Shaping a minibinder for Rho GTPase-activating protein 11B-like

The starting design is a 68-residue minibinder that lays the face of a beta sheet across helices of its target, Rho GTPase-activating protein 11B-like from the seahorse Hippocampus comes. All structures and outcomes here are computed, with each sequence change judged from a predicted interface and never measured.

Target sequence: MLLRILQIHVHFSSSSPSDLFCPQTKVFCVPLECLPCSQMEYGSVPCFLVDACMNLLDHVDTEGLFRISGSLARLKTLQKKLEYGEECLSACRPCDLASPVKKFFKELPEPVLSTKMQEAFLKVQHLPTKEDRTCATMLLSCVLPDANQSVMRHFAVFLLKVSKRSAKNKMDGTNLSLVLAPTLLQSRGVTKMDCNAEKHLQLEMDVLLCFIENAHHIGNNAHNSTDSLHSLSLVEI

Starting binder: GEIKKYKYEVFNPDGENQIIDVEEKDGIVIKAIIEIDGEDVELKLLLQTDDYALFELDGEFRFAKKLK

Folding the sequences together gives this model.
Amino acid sequence: MLLRILQIHVHFSSSSPSDLFCPQTKVFCVPLECLPCSQMEYGSVPCFLVDACMNLLDHVDTEGLFRISGSLARLKTLQKKLEYGEECLSACRPCDLASPVKKFFKELPEPVLSTKMQEAFLKVQHLPTKEDRTCATMLLSCVLPDANQSVMRHFAVFLLKVSKRSAKNKMDGTNLSLVLAPTLLQSRGVTKMDCNAEKHLQLEMDVLLCFIENAHHIGNNAHNSTDSLHSLSLVEI
Amino acid sequence: GEIKKYKYEVFNPDGENQIIDVEEKDGIVIKAIIEIDGEDVELKLLLQTDDYALFELDGEFRFAKKLK
């Protein structure tokens, strides 16, 4: 413990003064496992995401959630407040809550589905039956790091709740997948839409839609509770 | 436990699927060999259910379905 404290002080001595005010309440551009977390039923989830999803659910019938953009100026103000540890999400307009959620996923140092695993998630969408595609996707979700599994489960459960109000909010699973899949997978922008780009976008949408439709089956904790899983080995590469 | 042999169909998104012989002990996969370019290569088990297995080979994932 004492040696860890000394390492931290030496590290701060070599950093710019502005770094002394940032690390306590970071939300964006920080690995999932380094964020302040709430203990949820199926794992630790970043407090920001828990709070943002909860406040968005209070407005779940709002038309066009995640599709309608908020203000960039208000987003910058909100980010500063969050970094100061202010409780500010309960007063936000729904579109101004959706934007920082998208920013959160877009700015993760590693995509939530991991760069290494995204190709596997995309490839299994080619399996011939929906049952096989679902089972493969859910098994792959168990290979993600624990923090990623918990975040994906929490967010997918939230998106499922949003989709169940689609008669009011107009955001069914397909619409949510179209808007959010490039954000979650951190896809590069497409300046030229050709057949390959359309197929790739469709596969990304299929992956996220599978997570939404099977939100309660994501990750090791879901499988451990069903007695359907006989063997698990963590990937240690 | 007794070692039993089963057939699994290994999905190949870039070509034809392969049916392989898999050895299980007490319901758990212990050995799975697939032929690649004329060479027998061992698949590493990551996860399995009653009807499916997820294998790894050279940093890539191989999804497989247990055949009856």

The binder's Leu47, Leu54, Phe61 and Phe63 cover a hydrophobic patch around the target's Leu139 and Leu140. At one edge, binder Tyr52 and Lys65 meet target Asp132, while a binder loop carrying Phe11 reaches target Leu127. Each candidate is made from, and compared with, the best design so far, the incumbent. Swaps are always in the binder, and residues numbered above 68 belong to the target.

The first candidate pairs Leu47Ala with Leu54Tyr. Leu47 touches Leu139, Cys142 and Leu232, and Leu54 rests on Leu139 and Leu140. Predicted binding is weaker. Ala47 keeps only Leu139, and although Tyr54 adds Val124 and Ala136, the binder shifts and its Asp14 loses a salt bridge to Lys123. Either swap could be responsible.

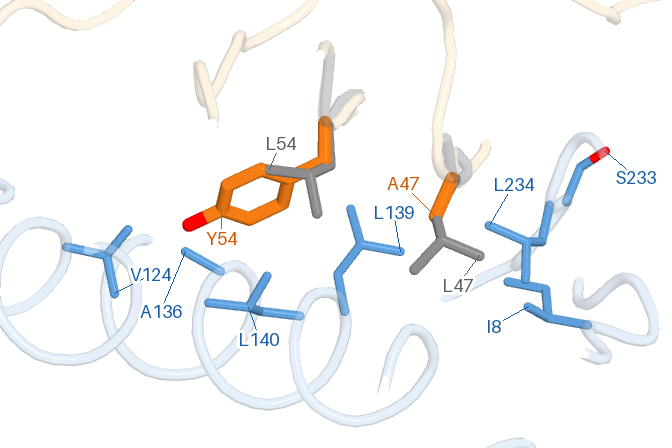
Leu47Ala and Leu54Tyr near target Val124, Ala136, Leu139 and Leu140, with old side chains gray, new ones orange and target residues blue. The close-ups each come from a single predicted structure, whose polar contacts are dashed; some don't hold up in repeat predictions, and the text doesn't count them.

Next come Leu47Ser, at that same hydrophobic contact, and Phe61Ile, replacing a ring that lies against Met117, Ala120, Leu140 and Val143. The modelled interface improves. Ser47 hydrogen-bonds to Asn224 and the backbone of His223, while Ile61 trades Val143 for Leu232. The binder moves, bringing its Ile28 against His223 and its Leu45 backbone into hydrogen bonds with Ser225 and Ser228. Gripping this target loop plausibly helps, though the swaps cannot be credited separately. Both carry forward in the new incumbent.

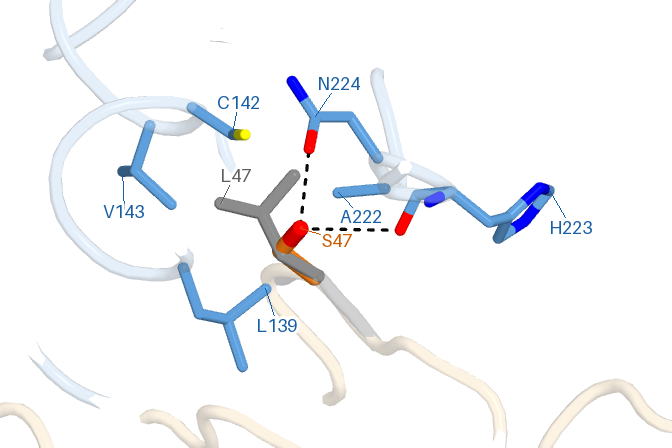
Leu47Ser among target Leu139, Cys142, His223 and Asn224.

Leu45Tyr and Leu54Tyr put aromatic rings in place of the leucines touching Ser225 and the Leu139–Leu140 patch, respectively. Computed binding goes down sharply. No reliable arrangement of the complex emerges, so crowding by either ring is only a guess.

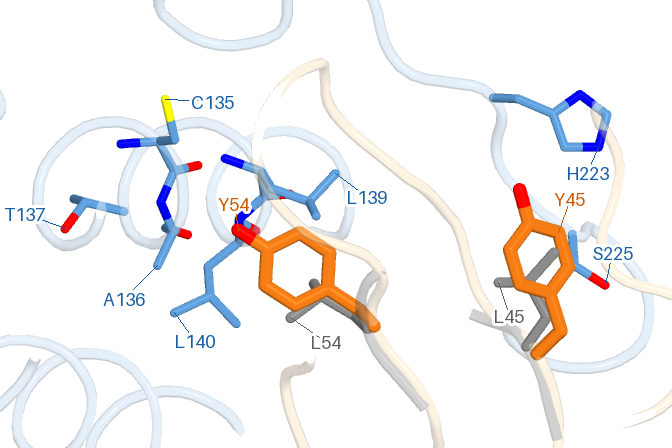
Leu45Tyr and Leu54Tyr overlaid on the incumbent's pose, near target Leu139, Leu140 and Ser225.

Leu46Asn changes a residue whose backbone pairs with Ser225 and which nestles against Ser228, Leu229 and Leu232. The modelled interface deteriorates badly, leaving the binder's placement uncertain. Asparagine is close to leucine in size, but its polar amide is probably a poor partner for the target's leucines.

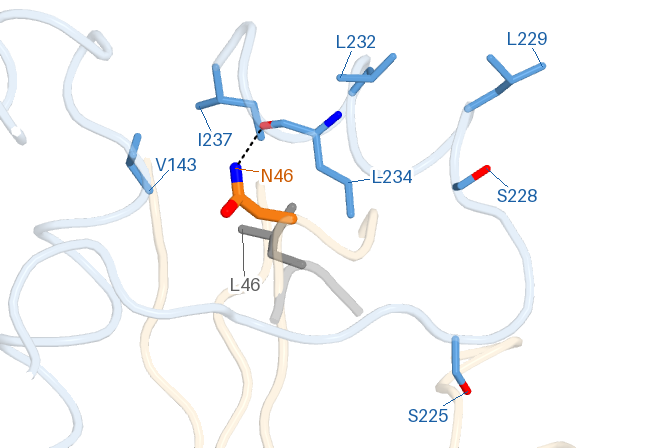
Leu46Asn beside target Ser225, Ser228, Leu229 and Leu232.

Lys65Ile replaces the lysine that forms a salt bridge with Asp132. Predicted binding is much weaker. The binder adopts a different pose, with Ile65 against the target's Arg67 and Val179. The charge pair may help to hold the sheet in place.

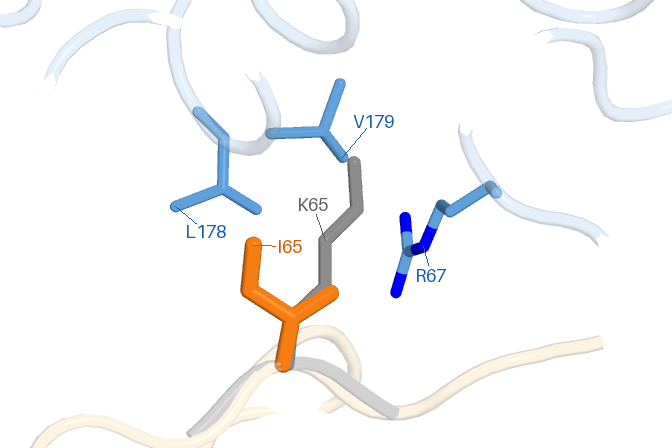
Lys65Ile with target Arg67, Leu178 and Val179.

Gln48His comes with Tyr52Arg. Gln48 lies against His223 and pairs with its backbone, while Tyr52 hydrogen-bonds to Asp132 and touches Cys135. Together they are predicted to diminish binding greatly. Arg52 makes a salt bridge with Asp132, but His48 merely grazes Leu139 and Asn221, and binder Ile28 and Leu45 lose their respective holds on His223 and Ser225. The new charge pair apparently cannot make up for the loosened loop.

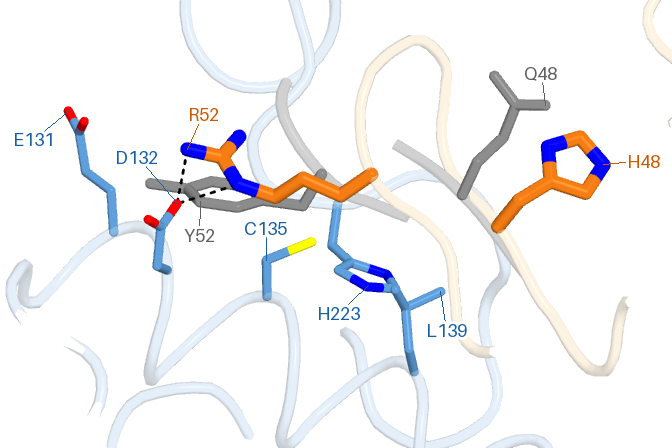
Gln48His and Tyr52Arg around target Asp132, Cys135, Leu139 and His223.

Another candidate combines Pro13Val, at a contact with Lys123, and Leu46Thr, beside Leu229 and Leu232. Computed binding goes down steeply. Val13 still touches Lys123. Thr46 retains the backbone bond to Ser225 but leaves Ser228 and both leucines for Val143. That lost packing is the likelier cause, in line with the asparagine result, although Pro13Val may contribute.

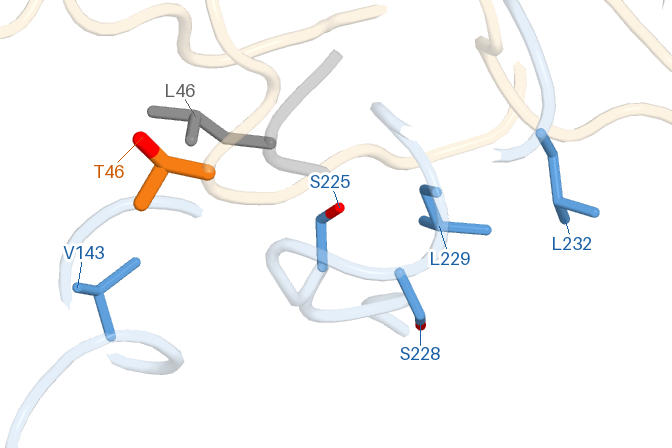
Leu46Thr near target Val143, Ser225, Leu229 and Leu232.

Leu54Ala trims the side chain resting on Leu139 and Leu140. Predicted binding is weaker. Ala54 reaches only Leu139, and binder Leu46 slips off Ser228 and Leu232, although binder Glu56 gains a salt bridge to Lys116. A methyl group seems too small to fill this spot.

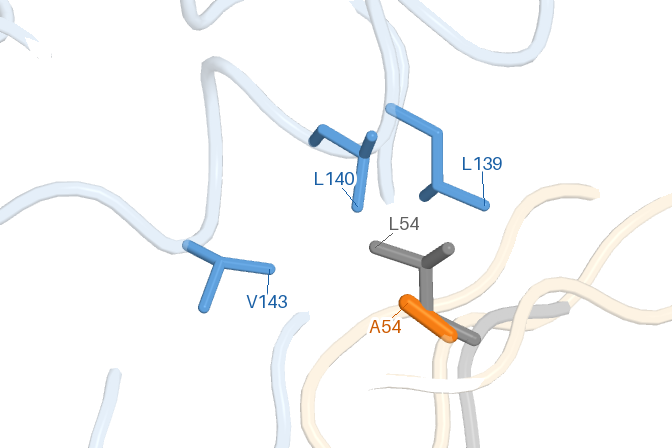
Leu54Ala facing target Leu139, Leu140 and Val143.

Lys65Ala puts a small, neutral residue at the salt bridge with Asp132. The modelled interface deteriorates markedly. Ala65 has no lasting partner, and the binder's contacts with His126 and Leu232 also suffer. Since both alanine and isoleucine do poorly, the lysine's charge and reach probably matter.

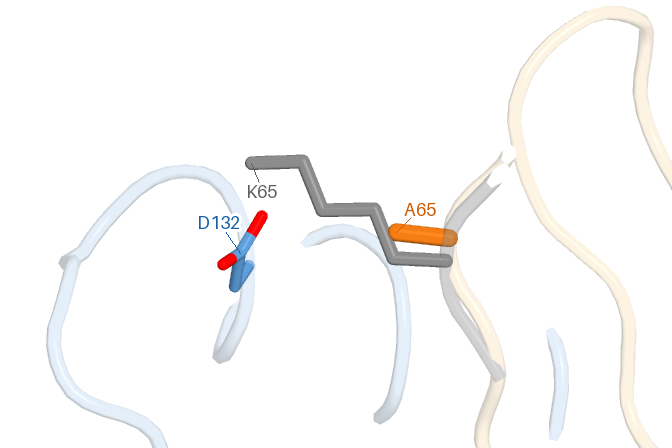
Lys65Ala opposite target Asp132.

Leu54Phe enlarges the residue on Leu139 and Leu140, while Phe63Arg replaces the ring touching Leu127 and Ala136. Predicted binding is far weaker, and the complex has no dependable pose. A charge on this hydrophobic surface could be costly, as could extra bulk at 54.

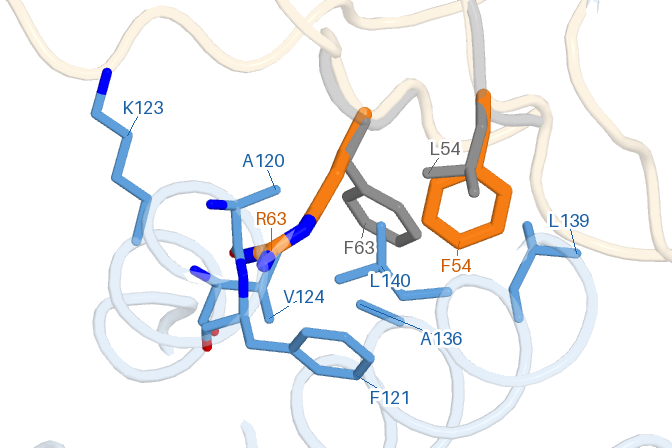
Leu54Phe and Phe63Arg overlaid on the incumbent's pose, near target Val124, Ala136, Leu139 and Leu140.

Thr49Asp adds a negative charge to a binder loop where it touches Ala222. Computed binding is essentially unchanged, and the incumbent stays. Asp49 only brushes Leu139 and Asn221, suggesting that the Ala222 contact contributes little.

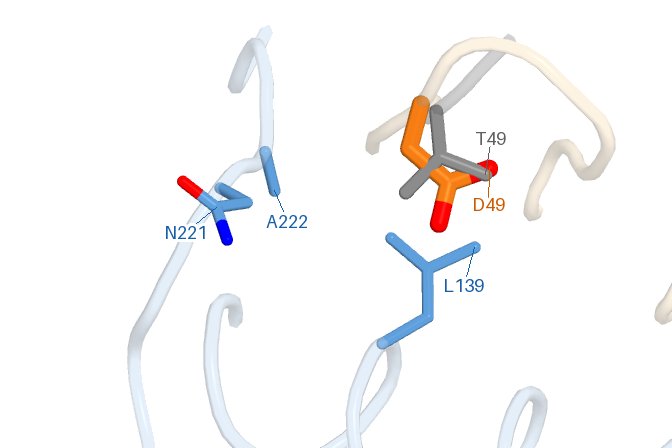
Thr49Asp near target Leu139, Asn221 and Ala222.

Gln48Glu turns the amide lying against His223 into an acid of similar shape. This is predicted to diminish binding substantially. The backbone bond to His223 survives, but the packing against it goes, the pose shifts, and binder Leu46 leaves Ser228 and Leu232. As with histidine here, losing glutamine's fit may unsettle the neighboring strand contacts.

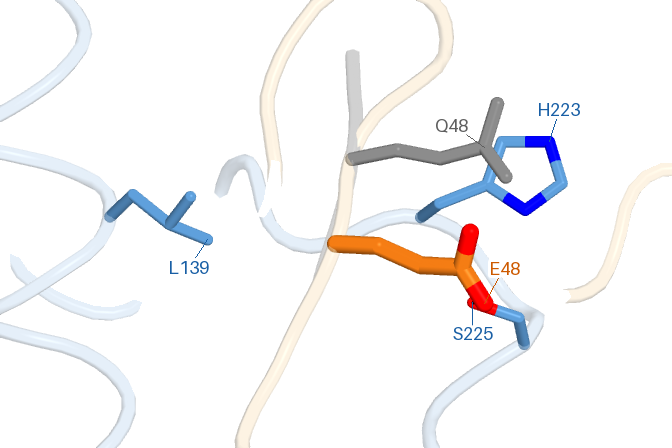
Gln48Glu with target Leu139, His223 and Ser225.

Leu46Tyr and Leu54Trp bring large rings to the contacts with Leu229 and Leu232 and with Leu139 and Leu140, respectively. The modelled interface deteriorates severely. No convincing complex forms, perhaps because one or both sites lack the room.

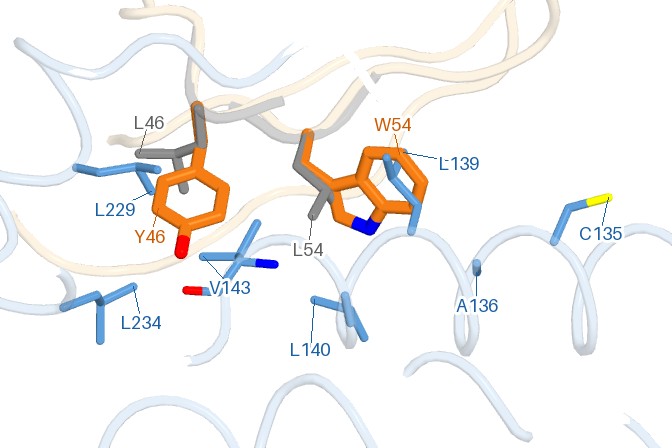
Leu46Tyr and Leu54Trp overlaid on the incumbent's pose, near target Leu139, Leu140, Val143 and Leu229.

Phe11Tyr adds a hydroxyl to the ring touching His126 and Leu127, and Ile28Lys puts a charge where isoleucine meets His223. Computed binding goes down a long way. Tyr11 keeps only Leu127, Lys28 finds no stable partner, and the shifted binder loses its backbone bonds to Ser225 and Ser228. Ile28 may support that pairing, but the two swaps' effects cannot be separated.

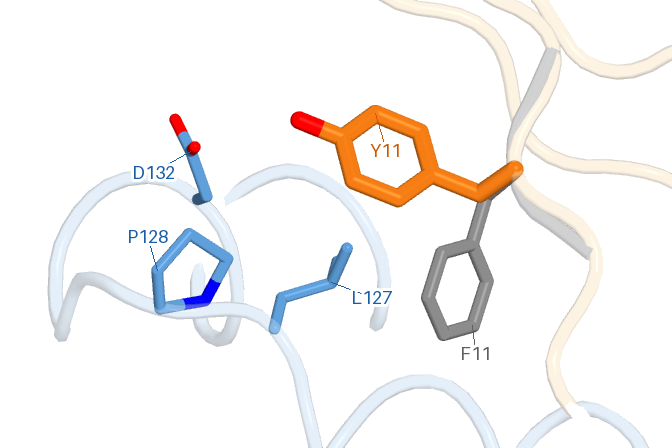
Phe11Tyr near target Leu127, Pro128 and Asp132.

Thr49Tyr, at the Ala222 contact, is joined by Lys65Val, at the Asp132 salt bridge. Predicted binding is much weaker, with no trustworthy placement for the binder. Losing the lysine could be enough to explain this, so the tyrosine's effect remains unknown.

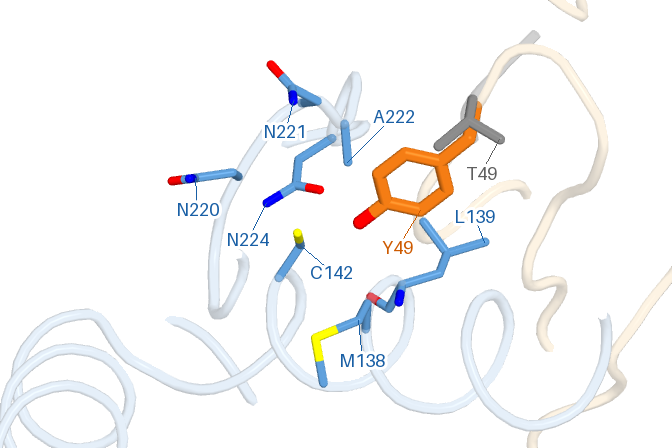
Thr49Tyr overlaid on the incumbent's pose, near target Leu139, Cys142, Asn221 and Ala222.

Phe11Trp enlarges the ring on His126 and Leu127. The swap is predicted to boost binding. Trp11 keeps both partners and extends to Lys123 and Val124, while binder Pro13 lets go of Lys123. The broader indole probably covers this helix end more fully, and the candidate becomes the incumbent.

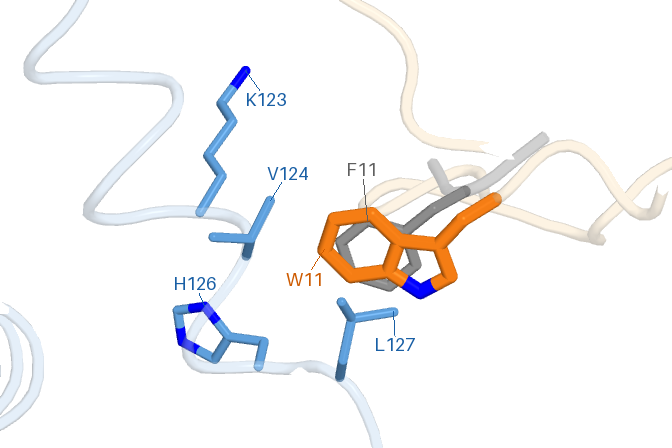
Phe11Trp against target Lys123, Val124, His126 and Leu127.

The best design overall carries Phe11Trp, Leu47Ser and Phe61Ile. Its predicted binding is far stronger than the starting design's, and its interface is modelled with confidence.

Final binder: GEIKKYKYEVWNPDGENQIIDVEEKDGIVIKAIIEIDGEDVELKLLSQTDDYALFELDGEIRFAKKLK

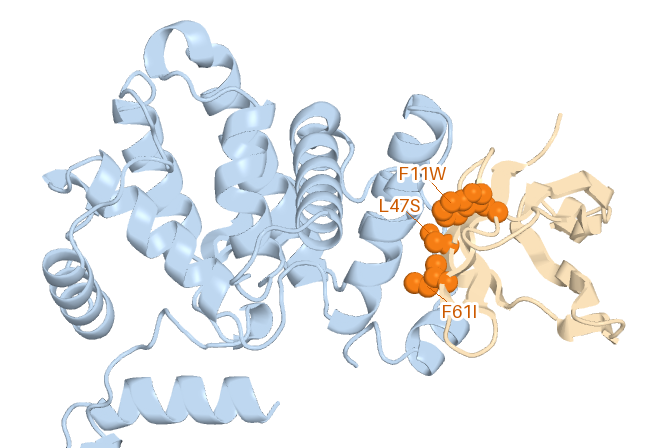
The final complex, with the target pale blue, the binder pale orange and the side chains that differ from the start as orange spheres.

For this target, the predictions favor a hydrophobic center of moderate-sized side chains: binder Leu54 on Leu139 and Leu140, and Leu46 on Leu229 and Leu232, accompanied by Ile61 and Phe63. They favor a broad aromatic at binder position 11 and a lysine at 65 to meet Asp132, with Tyr52 alongside. Binder residues 45 to 48 do best hydrogen-bonded along the target's stretch from His223 to Ser228, with serine at 47 (tested only together with Ile61), glutamine at 48 and Ile28 nearby. Position 49 tolerates aspartate. The predictions argue against removing the charge at 65, putting an acid at 48, making 46 polar or shrinking 54. Large rings at 45, 46 and 54 also look unpromising, though they were tried only in paired swaps.